A methionine on one of the target's helices lies at the centre of this site, surrounded by binder phenylalanines. The target is an HPr family phosphocarrier protein from Paenibacillus, and the binder is an 87-residue helical minibinder. All structures and effects on binding here are computed predictions, not laboratory measurements.

Target sequence: MIRQTVVVPFEEGMHIRPANDLVQITAKFQSDIQFEREDEAADGKSVMEIMLLGAEHGNEILVTVDGEDEQAAMDAVKNFFQSKDGQT

Starting binder: GLSEEEEKELKKAAKRFREQEKIIVEILKKNGSKKVRKEFRELLEKFRREIRKIRAENPGESKLSPKVRIAIYRAFFDVFREFMRAI

That methionine is target M48. Each mutant changes the binder and is compared with the running best, initially the starting design.

## Mutant 1: E21F

Is E21F, in helix 1, harmful or helpful?

Result: Very harmful, the prediction says. Binder E21 hydrogen-bonds to target S46 and the backbone of M48. Phenylalanine is bulkier and can make neither bond, which probably explains why the mutant finds no reliable binding position.

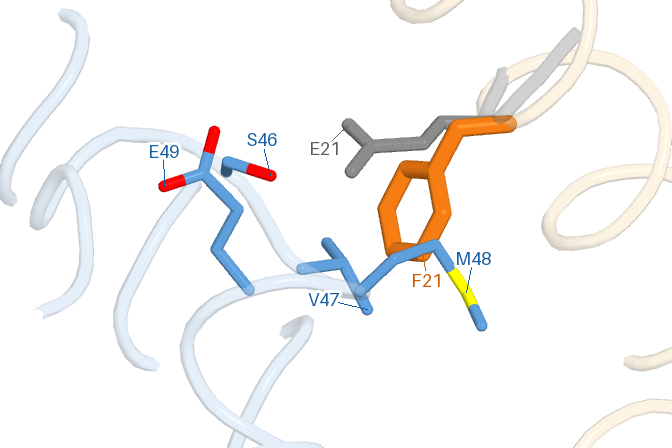
E21F laid onto the earlier pose, with the old side chain gray, the new one orange, and target S46, V47, M48 and E49 blue. Each close-up shows one of several predicted models, with close polar atoms joined by dashes; some don't hold up in repeat predictions, and the text doesn't count them.

## Mutant 2: L64R

Does the loop change L64R enhance affinity, reduce it or leave it alone?

Result: Predicted affinity is about the same. Binder L64 has no consistent contact, and arginine only grazes target Q34, A41, A42 and E49, apparently too lightly for its charge to matter. The running best keeps leucine.

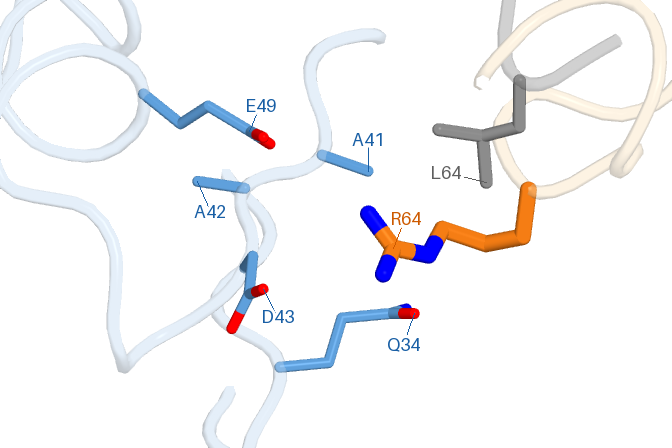
L64R with target Q34, A41, A42, D43 and E49.

## Mutant 3: F40I

What's the verdict on F40I, in helix 2?

Result: Unfavourable, with weaker predicted binding. Binder F40 rests against target M48 and M51, whose flexible, sulfur-containing side chains suit an aromatic ring. With isoleucine the docking becomes uncertain, perhaps because a shorter, branched side chain cannot cover both.

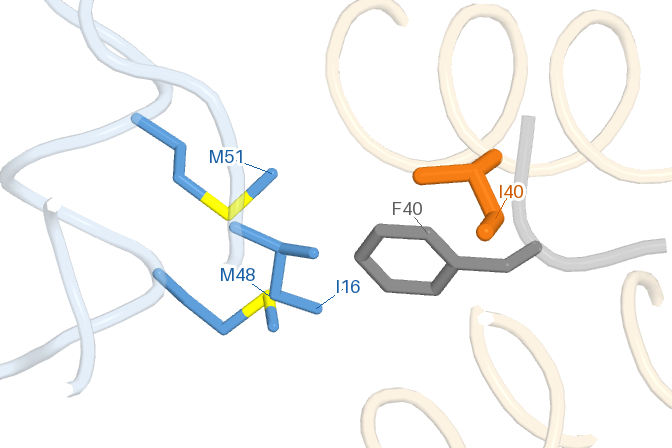
F40I with target I16, M48 and M51.

## Mutant 4: E21Q

Does E21Q hurt or help?

Result: It is predicted to hurt badly. Glutamine has nearly the shape of glutamate, yet no dependable complex emerges. Since phenylalanine also fails here, the hydrogen bonds to target S46 and the M48 backbone seem to need the charged carboxylate as their acceptor.

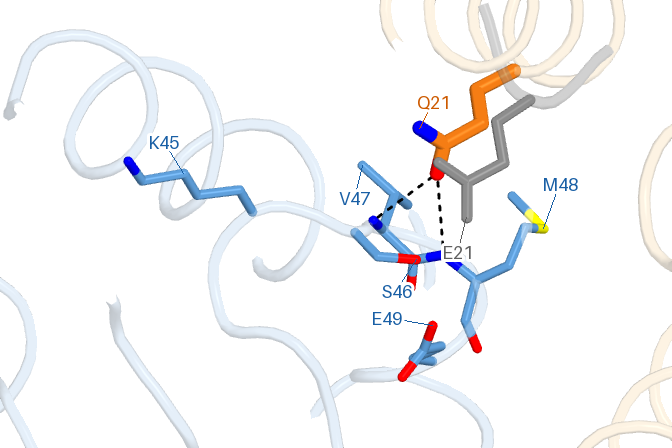
E21Q with target K45, S46, V47, M48 and E49.

## Mutant 5: L64M

Is L64M affinity-enhancing, affinity-reducing or neutral?

Result: Neutral, as modelled. The methionine reaches from the loop to target A41, a contact leucine lacks, while binder V25 loses touch with target N20. The gain and loss may cancel, and the change is not kept.

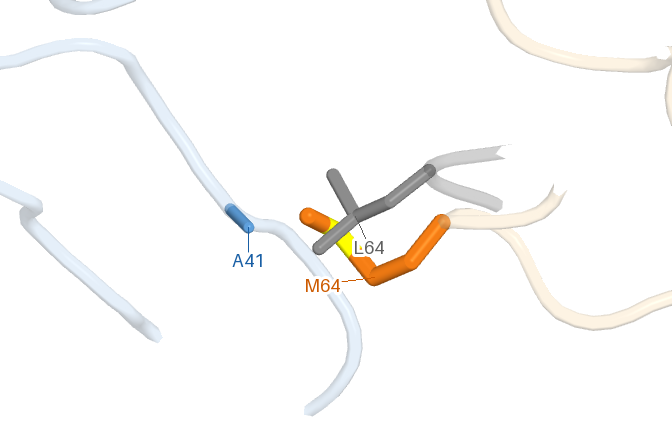
L64M with target A41.

## Mutant 6: V25A

How does V25A, in helix 1, fare?

Result: Unfavourably, with far weaker computed binding. Binder V25 sits against target N20 and V47, whereas the alanine mutant cannot be placed with confidence. Trimming valine to a methyl group plausibly leaves a gap beside the nonpolar V47.

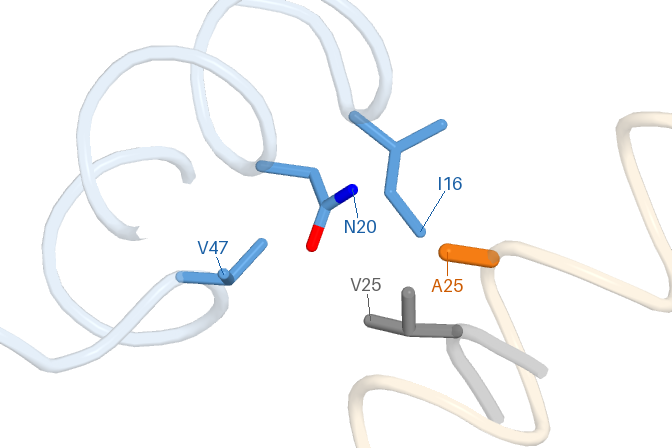
V25A with target I16, N20 and V47.

## Mutant 7: R18Q

Is R18Q, in helix 1, harmful or helpful?

Result: Neither, by prediction. Binder R18 forms a salt bridge with target D43 and a hydrogen bond to S46, and glutamine keeps neither. Elsewhere, binder K63 meets target A41 and binder V25 leaves target N20. The salt bridge looks dispensable here, but the running best retains arginine.

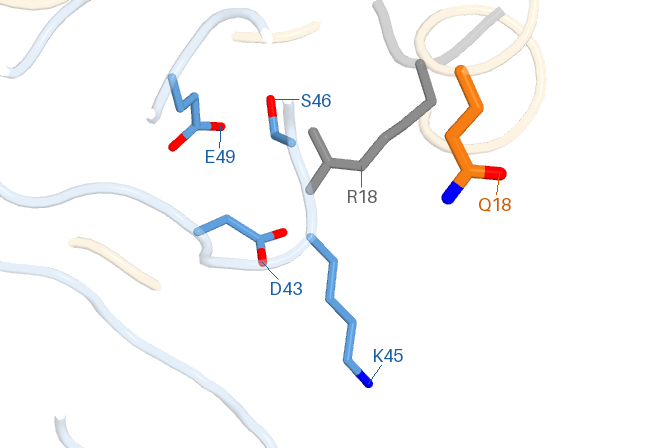
R18Q with target D43, K45, S46 and E49.

## Mutant 8: R18A

Would you class R18A as affinity-enhancing, affinity-reducing or neutral?

Result: Affinity-reducing, in the computation. Alanine cannot bond to target D43 or S46 as arginine does, and the binder's placement becomes doubtful. Glutamine gives up those contacts without cost, so their loss is not the whole explanation. Side-chain length or polarity may matter.

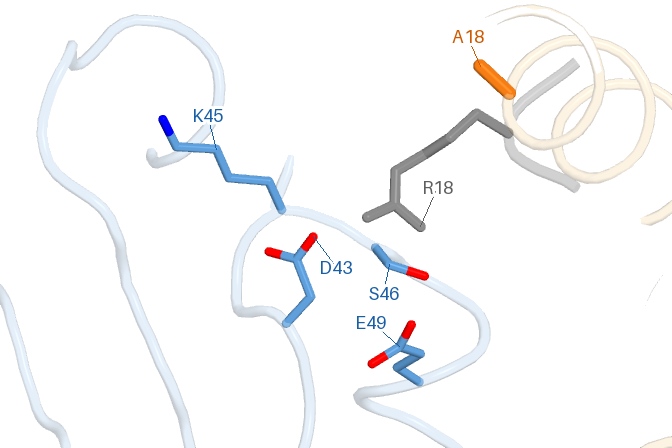
R18A with target D43, K45, S46 and E49.

## Mutant 9: R18P

What's the verdict on R18P?

Result: Strongly unfavourable for predicted binding. Arginine's links to target D43 and S46 give way to no clear binding mode. Proline lacks the backbone NH a helix needs and may distort helix 1 near binder E21, which would explain why it costs more than alanine or glutamine.

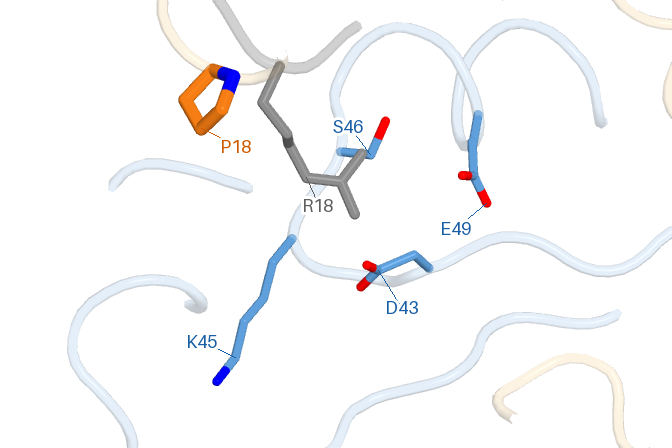
R18P with target D43, K45, S46 and E49.

## Mutant 10: L44V

Does L44V, in helix 2, help or harm?

Result: The predicted harm is large. Binder L44 only brushes target M48 and M51, yet with valine no convincing complex forms. These contacts do not explain so large an effect. Valine, shorter and less suited to helices, may disturb the binder's own packing.

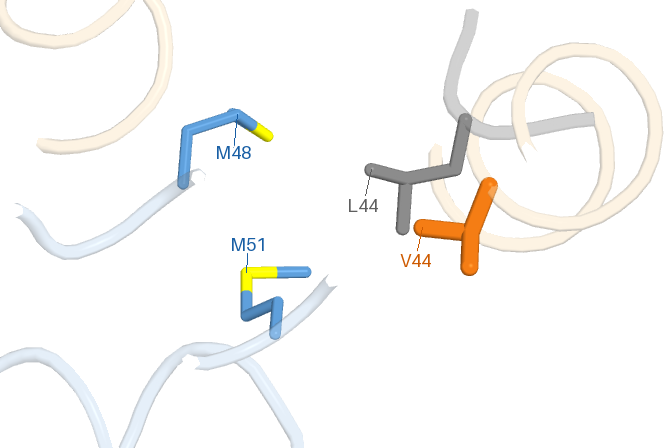
L44V with target M48 and M51.

## Mutant 11: F76V

Does F76V, in helix 3, raise affinity, lower it or leave it alone?

Result: It lowers the expected affinity. Binder F76 joins F17 and F40 around target M48. The smaller valine probably opens one wall of this aromatic pocket, and the mutant has no settled place on the target.

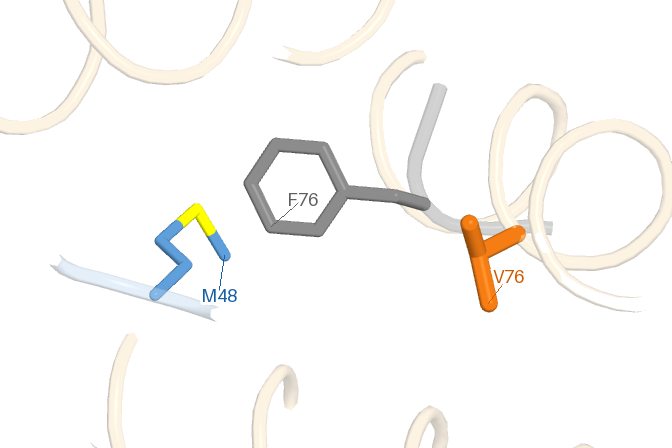
F76V with target M48.

## Mutant 12: R55M

How does R55M, in helix 2, fare?

Result: Favourably, as predicted binding improves. Binder R55 makes only glancing contact with target E40, and methionine has no lasting contact at all, so the interface offers no clear reason for the gain. This mutant becomes the running best.

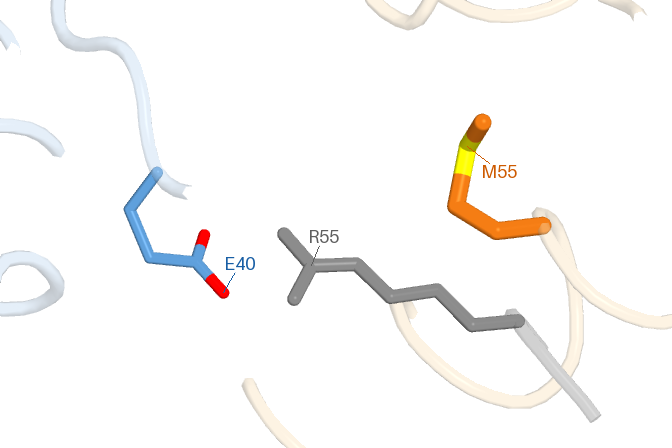
R55M with target E40.

## Mutant 13: F40W

Is F40W harmful or helpful?

Result: Very harmful, as modelled. In the running best, binder F40 lies against target I16, M48 and M51. Tryptophan leaves the docking unresolved, possibly because its larger ring crowds them. Together with F40I, this suggests a space closely matched to phenylalanine.

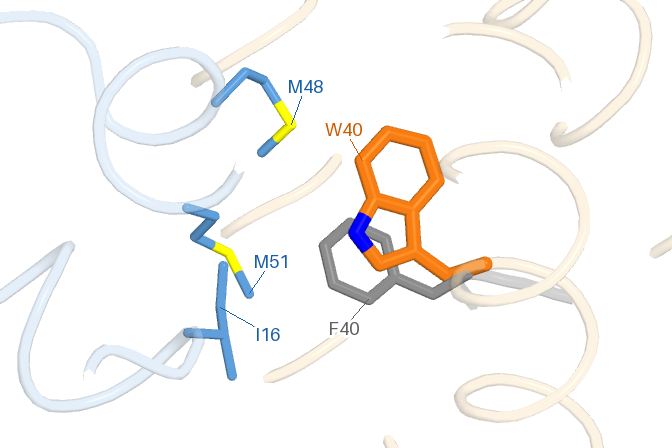
F40W laid onto the earlier pose, with target I16, M48 and M51.

## Mutant 14: F17W

Is F17W, in helix 1, affinity-enhancing, affinity-reducing or neutral?

Result: Sharply affinity-reducing, by prediction. Binder F17 presses on target M48, and the tryptophan mutant yields no trustworthy arrangement. Being aromatic is evidently not enough, and the pocket may have little spare room on this side either.

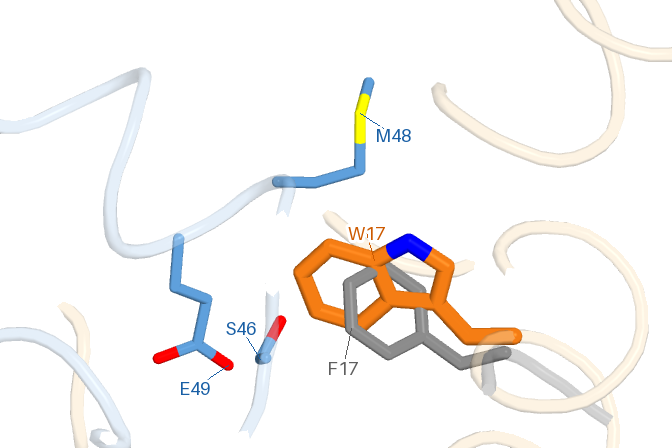
F17W with target S46, M48 and E49.

## Mutant 15: K63Y

What's the verdict on the loop change K63Y?

Result: Favourable, with stronger computed binding. In the running best, binder K63 forms a salt bridge with target E40. Tyrosine instead lies against target A41 and A42 and hydrogen-bonds to the A41 backbone and to E49. A ring with a polar tip seems well suited to small alanines beside an acid.

Binder R52 now pairs with target E40 and binder R69 gains a salt bridge to target D43, although binder F40 loses target I16. K63Y joins R55M in the running best.

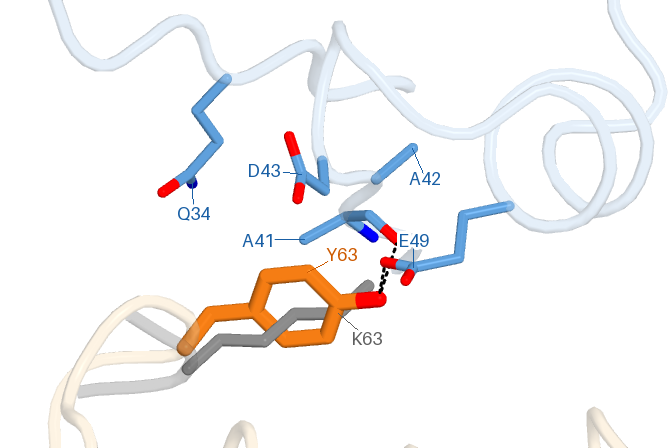
K63Y, with the old binder laid onto the new pose, beside target Q34, A41, A42, D43 and E49.

## Mutant 16: K29E

Does K29E, in helix 1, hurt or help?

Result: It is predicted to help. Binder K29 has no regular partner on the target, and glutamate only skims target N20, while binder V25 gains contact with target I16. The charge reversal may act indirectly, by letting helix 1 sit better. The running best now carries K29E/R55M/K63Y.

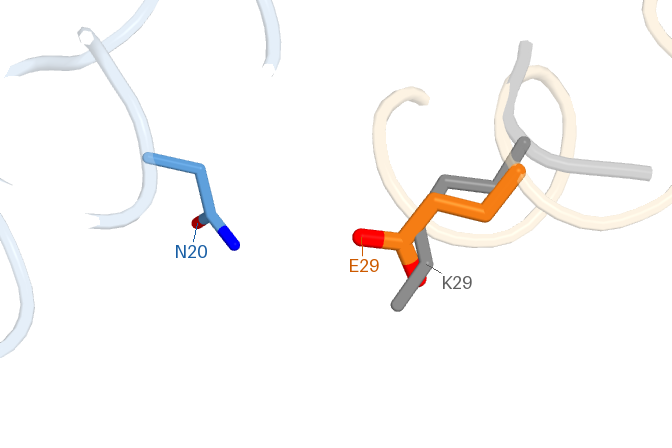
K29E with target N20.

## Mutant 17: R48K

Does R48K, in helix 2, enhance affinity, reduce it or leave it alone?

Result: Modelled affinity is essentially unchanged. Binder R48 leans on target L52 and hydrogen-bonds to its backbone. Lysine loses that bond but still touches L52 and also meets target E40, so either long, positive side chain seems to serve. Arginine stays.

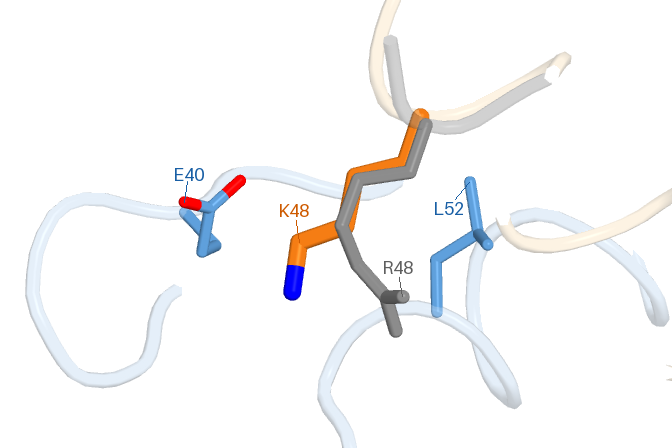
R48K with target E40 and L52.

## Mutant 18: Y63N

What's the verdict on Y63N?

Result: Unfavourable, with weaker expected binding. Asparagine preserves the loop's contact with target A41, including the backbone hydrogen bond, but loses A42 and E49. Tyrosine's advantage over both asparagine and lysine therefore probably lies in its broad ring and its reach to E49. The running best keeps Y63.

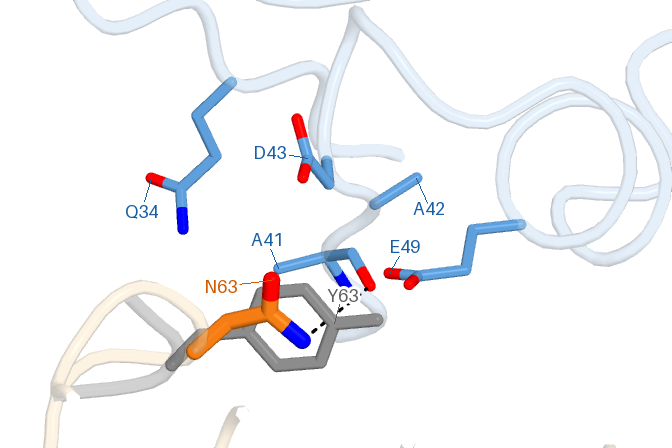
Y63N with target Q34, A41, A42, D43 and E49.

## What this target wants

The best design overall is K29E/R55M/K63Y, predicted to bind far better than the start and modelled with a confident interface.

Final binder: GLSEEEEKELKKAAKRFREQEKIIVEILEKNGSKKVRKEFRELLEKFRREIRKIMAENPGESYLSPKVRIAIYRAFFDVFREFMRAI

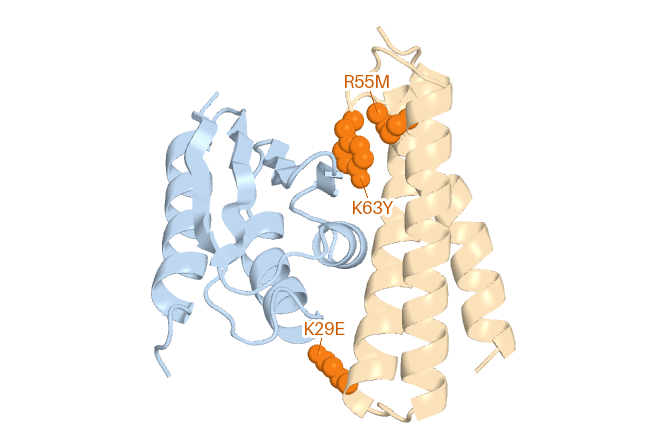
The whole final complex, with the target pale blue, the binder pale orange and the K29E/R55M/K63Y side chains as orange spheres.

The predictions favor a closely fitted nonpolar surface around target M48, extending to I16, M51 and L52. On the binder, that means phenylalanine at 17, 40 and 76, valine at 25 and leucine at 44. In the final complex, binder F17 rests on target S46 and binder L44 on target L52, while the binder's untested I24, L28 and F47 add further packing.

Among the polar contacts, they favor glutamate at binder position 21, accepting hydrogen bonds from target S46 and the backbone of V47 and M48, and tyrosine at 63, spanning target A41, A42 and E49. Binder R18, R52 and R69 complement the target's acidic E40, D43 and E49, though glutamine is tolerated at 18. At the binder's margins, E29 and M55 are preferred despite little direct contact, and positions 48 and 64 accept the alternatives tried.

The predictions argue against removing the carboxylate at binder position 21, shrinking 25, 40, 44, 63 or 76, putting tryptophan at 17 or 40, and placing alanine or especially proline at 18.